# Antibody side chains at the surface of a Moritella HPt domain

The target is an HPt domain-containing protein from Moritella: MNIDISDSLRHFFGRYSEERRLPLYRALVEELVNIHQQTALVDNDEKLNALKHQLKGICRYLSLALDEQINMMATLGQLHCLTDNIYGQVAAIEDEL

The starting antibody Fv, numbered sequentially along each chain, is: VH: QVQLVQSGAEVKKPGSSVKVSCKASGGAFIAALIHWVRQAPGQGLEYLGYIFPLHDQTNYNEKFKGRVTITADKSTSTAYMELSSLRSEDTAVYYCARGLMLPTDGSRDYWGQGTMVTVSS VL: DVVMTQSPLSLPVTLGQPASISCRSSQSLVDKFGENWLYWFQQRPGQSPRRLIYKASNRDSGVPDRFSGSGSGTDFTLKISRVEAEDVGVYYCMQNINLLWTFGQGTKLEIK

Predicted structure:
């Protein structure tokens, strides 16, 4: 799944002062790294749904309309791949904050 | 455009230390890994270690543990590699390289221009 | 520790002919998703290294399609279908399955 979320990220961070942006960015990266790492380590179907719920929460907070796409994911590998893509785009905007 | 700019060449005496800087611009620093690699003249690439600036977490090649220290200054987006107790065998070009914390498909690596460190009496 | 072994270490090739470089790992580089944590780098004379292939078989942006990677697990191959003069340099395989990088010894490609 290839999505471009750059504008949504800029709008999200643009609502905050410069002093607030970096702590928020660190928290976002931390959450994405955690989800990504857990998809690599766990095999449990109950963990899959919990991780899907967690990623959906992040996406809703960022105003990304990804609920349906995440709901359709049946494997940790699919979630791992999406999380990796989102993480890469989050990392790419760091110098703009 | 992502750019990694390293400090200039250094000439050092055996037993001293060297600290090479690597300033990142135009891309991620806090969310990235900053890797250090060296290359002795006419030799292959040798890995030293990395830092993840978000957590100030480092991991070193066991060969260099105890002699290498990698640090980061998040406010200036600059990583540093310090190598102590220098020997002639440490004469090399030292590179920094940026990768993302987790391997991501399609994400490019970026390399600094290299810093020549010469250790001679 | 993961050991990476390349062969050959020196590879003289006639322009326009194919070249093949082998890389073997002391441990499997496949993760549970089926991805191989194996990379190929090119270093032209006097330049910093440049990644060509990521995860065994994927070309980086801007890498000519004459370069291809293959293999899985412990045995990997980089092929150049028709060597050009600009391909002169040293080629390294690298693994990072345990986060720390390990390079092969390098293969010096030269035009005969």
């Amino acid at each position: 799944m290839n999505i471009d979320i750059s504008d949504s990220l800029r709008h999200f961070f643009g609502r905050y002062s410069e002093e607030r942006r970096l702590p928020l960015y660190r928290a976002l990266v931390e959450e994405l790294v955690n989800i990504h790492q857990q998809t690599a380590l766990v095999d449990n179907d109950e963990k899959l749904n919990a991780l899907k719920h967690q990623l959906k929460g992040i996406c809703r907070y960022l105003s990304l309309a990804l609920d349906e796409q995440i709901n359709m994911m049946a494997t940790l590998g699919q979630l791992h791949c999406l999380t990796d893509n989102i993480y890469g785009q989050v990392a790419a905007i760091e110098d703009e904050l | 455009q992502v750019q990694l700019v390293q400090s200039g060449a250094e000439v050092k005496k055996p037993g001293s230390s060297v600290k090479v800087s690597c300033k990142a611009s135009g891309g991620a620093f806090i969310a990235a890994l900053i890797h250090w690699v060296r290359q002795a003249p006419g030799q292959g690439l040798e890995y030293l270690g990395y830092i993840f600036p978000l957590h100030d977490q480092t991991n070193y090649n066991e060969k260099f543990k105890g002699r290498v220290t990698i640090t980061a200054d998040k406010s200036t987006s600059t990583a540093y590699m310090e190598l102590s107790s220098l020997r002639s065998e440490d004469t090399a070009v030292y590179y920094c390289a940026r990768g993302l914390m987790l391997p991501t498909d399609g994400s490019r690596d970026y390399w600094g221009q290299g810093t020549m460190v010469t250790v001679s009496s | 520790d993961v050991v990476m072994t390349q062969s050959p270490l020196s590879l003289p090739v006639t322009l326009g002919q194919p070249a093949s470089i082998s890389c073997r790992s002391s441990q499997s580089l496949v993760d549970k998703f089926g991805e191989n944590w194996l990379y190929w780098f090119q270093q032209r004379p006097g330049q910093s290294p440049r990644r060509l292939i990521y995860k065994a078989s994927n070309r980086d942006s801007g890498v000519p399609d004459r370069f291809s990677g293959s293999g899985s697990g412990t045995d990997f191959t980089l092929k150049i279908s028709r060597v050009e003069a600009e391909d002169v340099g040293v080629y390294y395989c690298m693994q990072n399955i345990n986060l720390l990088w390990t390079f092969g010894q390098g293969t010096k490609l030269e035009i005969k």

All structures and outcomes here are computed predictions, and none has been confirmed by experiment.

## CDR-H1 and CDR-L1

Round 1 pairs VH A28K with VL K32R, and taken together they are predicted to disfavor binding strongly. In the starting design, VH Ala28 rests against target Ala91 and Glu94, while VL Lys32 hydrogen-bonds to the backbone of target Thr39, Ala40 and Val42. Both replacements are bulkier, and arginine presents its hydrogen-bond donors differently from lysine. The variant cannot be placed reliably on the target, so the cause remains open. The starting sequence stays as the working design.

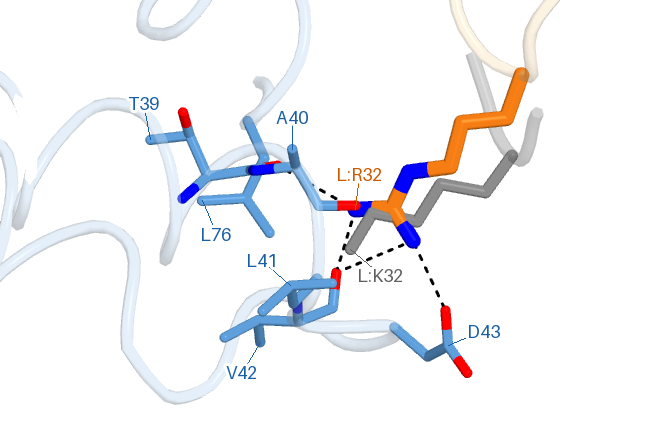
VL K32R beside target Thr39, Ala40 and Val42, with the old side chain gray, the new one orange and target residues blue. These views use one predicted model apiece and draw its polar contacts as dashes; the description keeps to bonds found in a majority of the models.

## CDR-H3 and the surrounding loops

In round 2, relative to the working design, VH L102I with VH T104S is predicted to favor complex formation. VH Leu102 leans on target His36, whereas isoleucine also reaches target Val33, Asp84 and Tyr87. VH Thr104 sits against target Asp84 and Tyr87, but serine only grazes Asp84 and Gly88. The backbone hydrogen bond from VH Met101 to target Tyr87 is lost. Isoleucine's broader packing may outweigh these losses, though neither mutation is tested separately here. Both are carried forward.

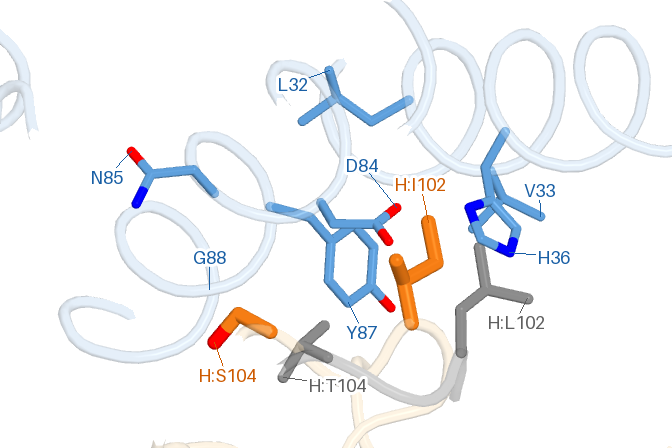
VH L102I and T104S with target Val33, His36, Asp84, Tyr87 and Gly88.

For round 3, the predicted binding outcome of VH F29M with VH P103I is a large loss. VH Phe29 hydrogen-bonds through its backbone to target Glu94, and VH Pro103 only brushes target Asp84. Proline restricts a loop's backbone, so it could matter despite so little contact, but the variant yields no dependable structure to check this against. Neither mutation is kept.

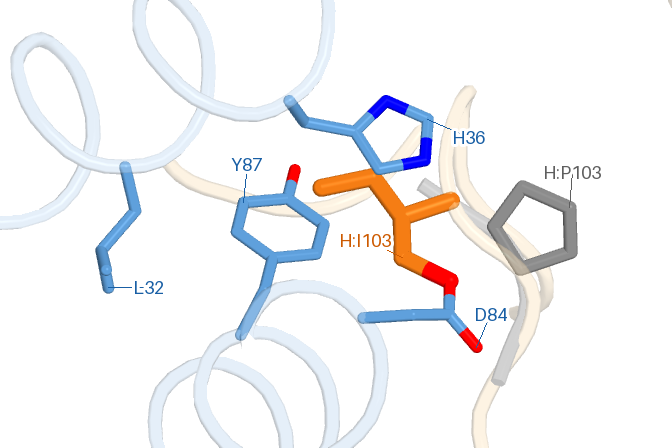
VH P103I near target Leu32, His36, Asp84 and Tyr87.

In the round 4 variant, VH M101P with VL F33Y, the modeled interaction is greatly weakened. VH Met101 makes only glancing contact with target Val33, Gln37 and Tyr87, while VL Phe33 nestles against target Ala40, Leu76, Gly77 and His80. Proline might distort CDR-H3, or tyrosine's hydroxyl might lack room or a partner. With the bound arrangement uncertain, both remain guesses, and the pair is dropped.

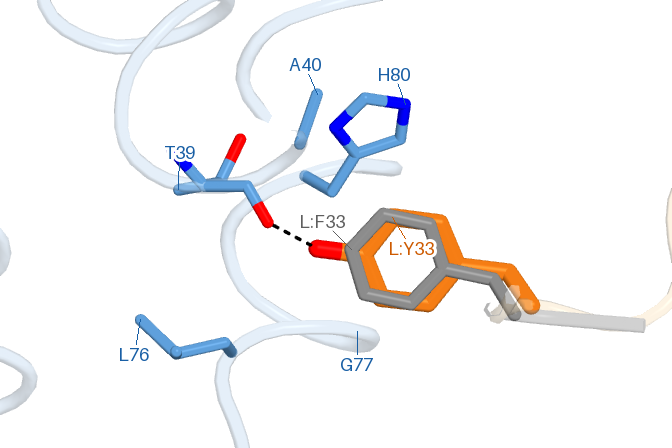
VL F33Y among target Thr39, Ala40, Leu76, Gly77 and His80.

When VH F29G and VH L100D are modeled in round 5, the complex is severely destabilized, and no trustworthy pose emerges. Glycine could loosen the backbone through which VH Phe29 bonds to target Glu94. VH Leu100 lies against target Ala91 in the working design, and aspartate would bring a charge to that nonpolar contact. Either could be costly, and the working design stands.

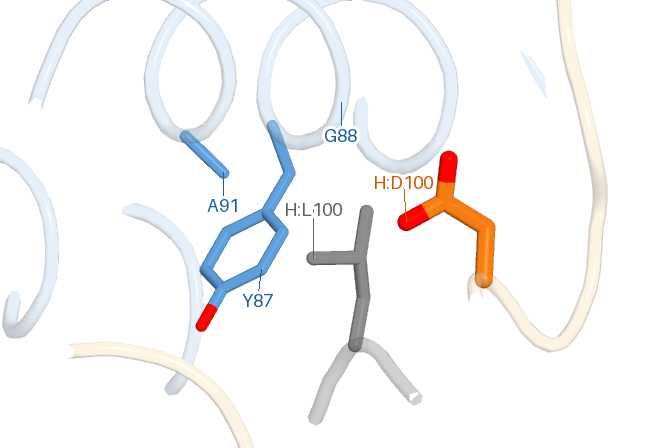
VH L100D, laid onto the earlier design's pose, with target Tyr87, Gly88 and Ala91.

The predicted binding verdict for round 6, VH L54N with VH S104L, is much worse. VH Leu54 in CDR-H2 lies across target Arg26, Val29 and Glu30, and VH Ser104 skims target Asp84 and Gly88. Asparagine offers less nonpolar surface at the first site, while leucine may crowd the second. The variant's contacts cannot be assigned reliably, and it is set aside.

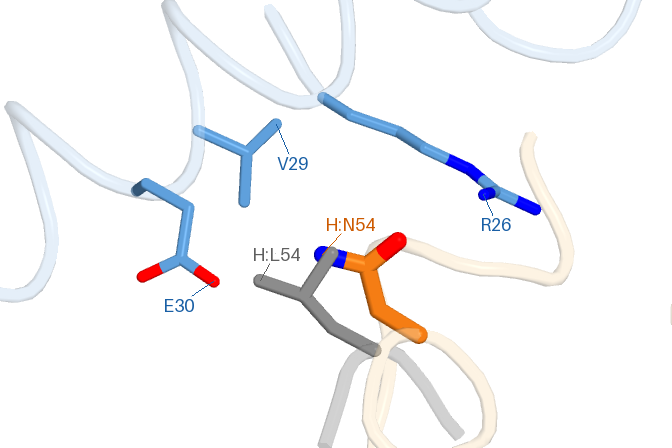
VH L54N, superimposed on the earlier design's pose, with target Arg26, Val29 and Glu30.

Round 7 combines VH I30N and VL F33G, which together are expected to disfavor binding heavily. VH Ile30 meets target Glu94 through both packing and a backbone hydrogen bond, and asparagine makes this position polar. Glycine removes the whole VL ring that lies against target Ala40, Leu76, Gly77 and His80. Lost nonpolar packing is a plausible explanation, although no clear binding mode is found. Both mutations are discarded.

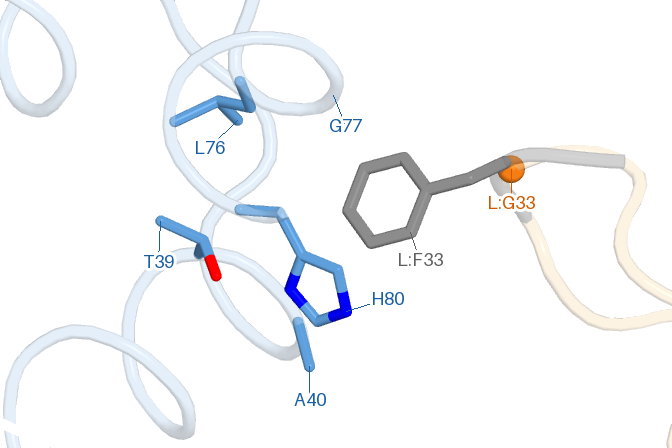
VL F33G, laid onto the earlier design's pose, with target Ala40, Leu76, Gly77 and His80.

In round 8, compared with the working design, VH M101R is predicted to favor complex formation strongly. Where methionine only brushes target Val33, Gln37 and Tyr87, arginine packs against Val33 and Tyr87. VH Ser104 also settles against target Asp84. No salt bridge appears for the arginine, so the benefit probably comes from its long chain and flat guanidinium group serving as packing surfaces. VH M101R joins the working design.

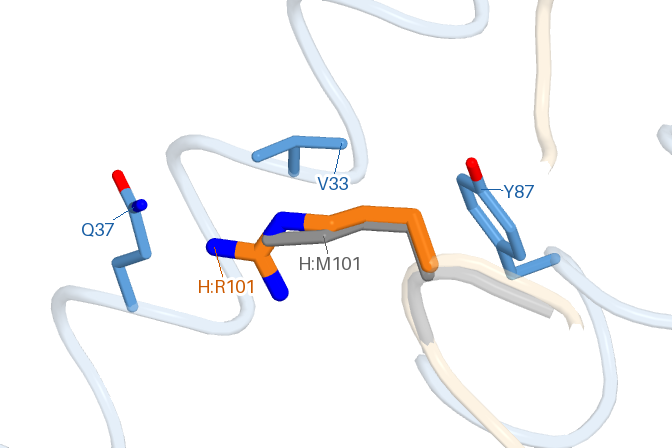
VH M101R beside target Val33, Gln37 and Tyr87.

## The target helix from Asp84 to Glu94

For round 9, the computed binding outcome of VH F29R with VH I30L is a heavy loss. Both original residues hydrogen-bond to target Glu94 through their backbones, and VH Ile30 now fits against target Leu22, Tyr25 and Glu94. A new charge or altered branching could shift this stretch of CDR-H1, but the variant's position is too uncertain to tell. The pair is not retained.

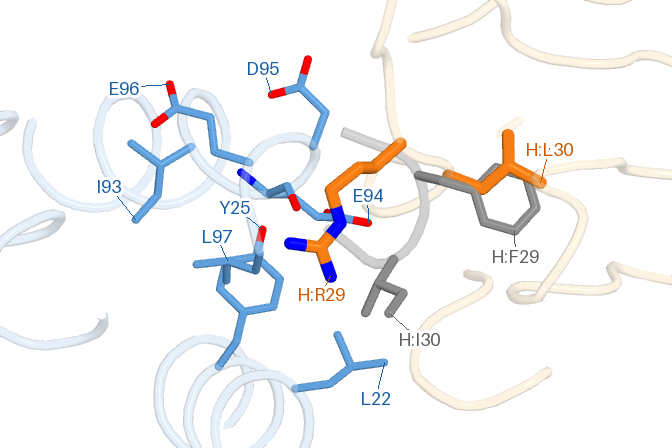
VH F29R and I30L, placed on the earlier design's pose, with target Leu22, Tyr25, Glu94 and Asp95.

In the round 10 variant, VH F29R with VH R101I, the predicted interaction is sharply weakened. Again the residue whose backbone bonds to target Glu94 changes, and shorter, branched isoleucine may fail to reproduce the packing of VH Arg101 against target Val33 and Tyr87. No reliable complex is obtained. Suspicion falls on VH F29R, shared with round 9, although neither round isolates it. The working design is unchanged.

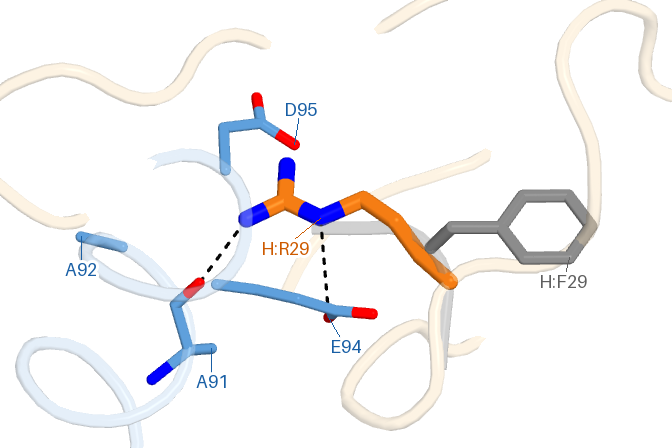
VH F29R near target Ala91, Ala92, Glu94 and Asp95.

When VH S104T alone is modeled in round 11, the complex is greatly destabilized. Serine rests against target Asp84, whereas threonine only grazes Asp84 and Gly88. Packing also disappears between VH Ile30 and target Tyr25, and between VH Ala31 and target Ala91. VH Arg101 exchanges its packing against target Tyr87 for a backbone hydrogen bond. In this background, one extra methyl group seems to alter how both loops are seated. Serine stays.

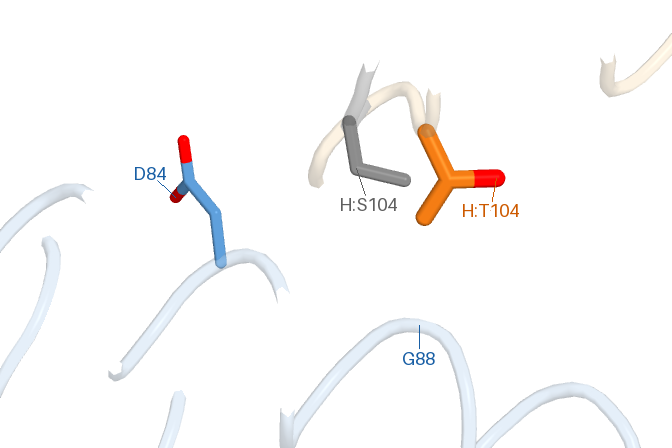
VH S104T with target Asp84 and Gly88.

The computed binding verdict for round 12, VH L100F, is far worse. Leucine contacts target Ala91, while the phenylalanine variant has no dependable placement. A larger, rigid ring may not fit so close to the helix. Together with the aspartate in round 5, this suggests that the position depends on both shape and nonpolar character. Leucine is retained.

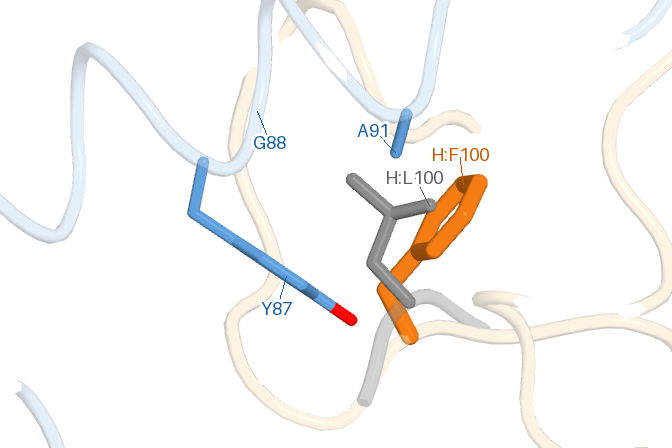
VH L100F beside target Tyr87, Gly88 and Ala91.

Round 13 brings VH A28Y and VH I102W, which as a pair are predicted to disfavor binding strongly. Tyrosine keeps alanine's contacts with target Ala91 and Glu94. Tryptophan, however, rests on target Gln37 and gives up isoleucine's contacts with Val33, His36, Asp84 and Tyr87. VH Leu100 also loses its packing with target Ala91, as does VH Ser104 with target Asp84. The pattern suggests that tryptophan displaces CDR-H3, though tyrosine may contribute. Neither is kept.

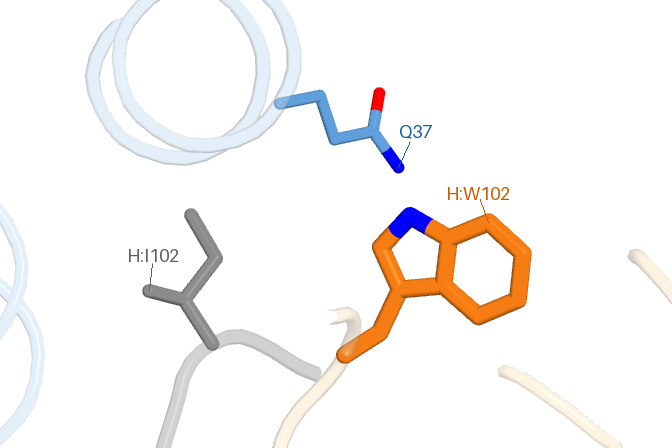
VH I102W near target Gln37, with the old binder laid onto the new pose.

In round 14, relative to the working design, VH A28N is predicted to disfavor complex formation by a wide margin. Alanine tucks against target Ala91 and Glu94, but the asparagine variant gives no convincing pose. Since tyrosine keeps those contacts in round 13, size alone is an incomplete explanation. Partly burying a polar amide, or changing the loop's shape, may be the cost. Alanine remains.

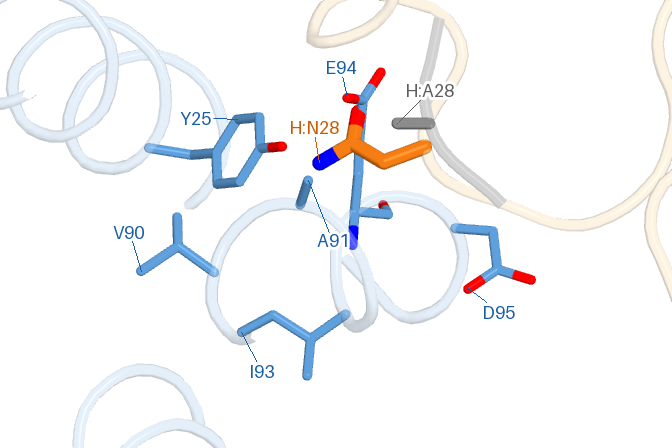
VH A28N, laid onto the earlier design's pose, with target Tyr25, Ala91, Glu94 and Asp95.

## The target helix from Leu22 to Asn34

For round 15, the predicted binding outcome of VH I30L with VH H55R is a gain. Leucine preserves isoleucine's packing against target Leu22, Tyr25 and Glu94, along with the backbone bond to Glu94. VH His55 touches and hydrogen-bonds to target Glu30. Arginine forms a salt bridge with that glutamate, packs against it and target Val33, and hydrogen-bonds to target Asn34. Its charge and reach probably explain the gain, although it is not tested alone. The tolerance of VH Leu30 here also points toward VH F29R as the problem in round 9. VH I30L and H55R are both carried forward.

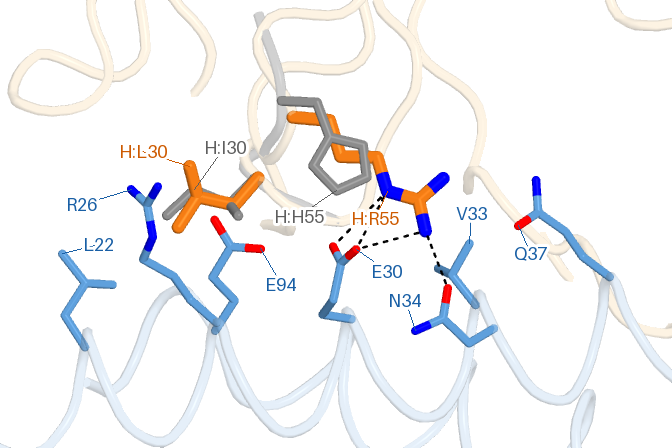
VH I30L and H55R with target Leu22, Glu30, Val33, Asn34 and Glu94.

## The whole interface

The highest-ranked design carries VH I30L, H55R, M101R, L102I and T104S, with VL unchanged. Its interface is modeled confidently, and its predicted binding is far better than that of the start.

Its sequence is: VH: QVQLVQSGAEVKKPGSSVKVSCKASGGAFLAALIHWVRQAPGQGLEYLGYIFPLRDQTNYNEKFKGRVTITADKSTSTAYMELSSLRSEDTAVYYCARGLRIPSDGSRDYWGQGTMVTVSS VL: DVVMTQSPLSLPVTLGQPASISCRSSQSLVDKFGENWLYWFQQRPGQSPRRLIYKASNRDSGVPDRFSGSGSGTDFTLKISRVEAEDVGVYYCMQNINLLWTFGQGTKLEIK

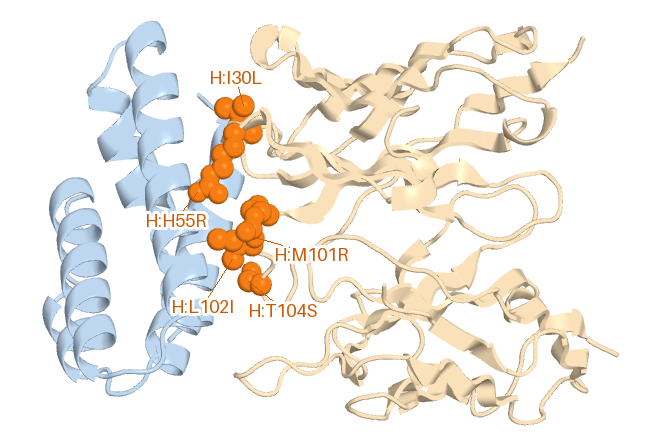
The final complex, with the target pale blue, the binder pale orange and side chains that differ from the start shown as orange spheres.

The predictions favor a closely fitted CDR-H3 over target Val33, His36, Asp84, Tyr87 and Ala91. That means medium aliphatic side chains at VH 100 and 102, a long arginine at VH 101 and a small serine at VH 104. In CDR-H1, they favor alanine at VH 28, an aliphatic residue at VH 30, and a backbone from VH Phe29 to Ala31 positioned to hydrogen-bond with target Glu94. The favored CDR-H2 sets nonpolar VH Phe52 and Leu54 against target Val33 and Val29, respectively, and positively charged VH Arg55 beside target Glu30. VL Lys32 supplies hydrogen bonds to the target backbone around Ala40, and VL Phe33 provides aromatic packing nearby.

The clearest mutations to avoid, each predicted to weaken binding by itself, are VH A28N, L100F and S104T. The predictions also argue against tryptophan at VH 102 and against replacing VH Phe29, Leu54 or Pro103, or VL Lys32 or Phe33, though that evidence comes only from paired mutations.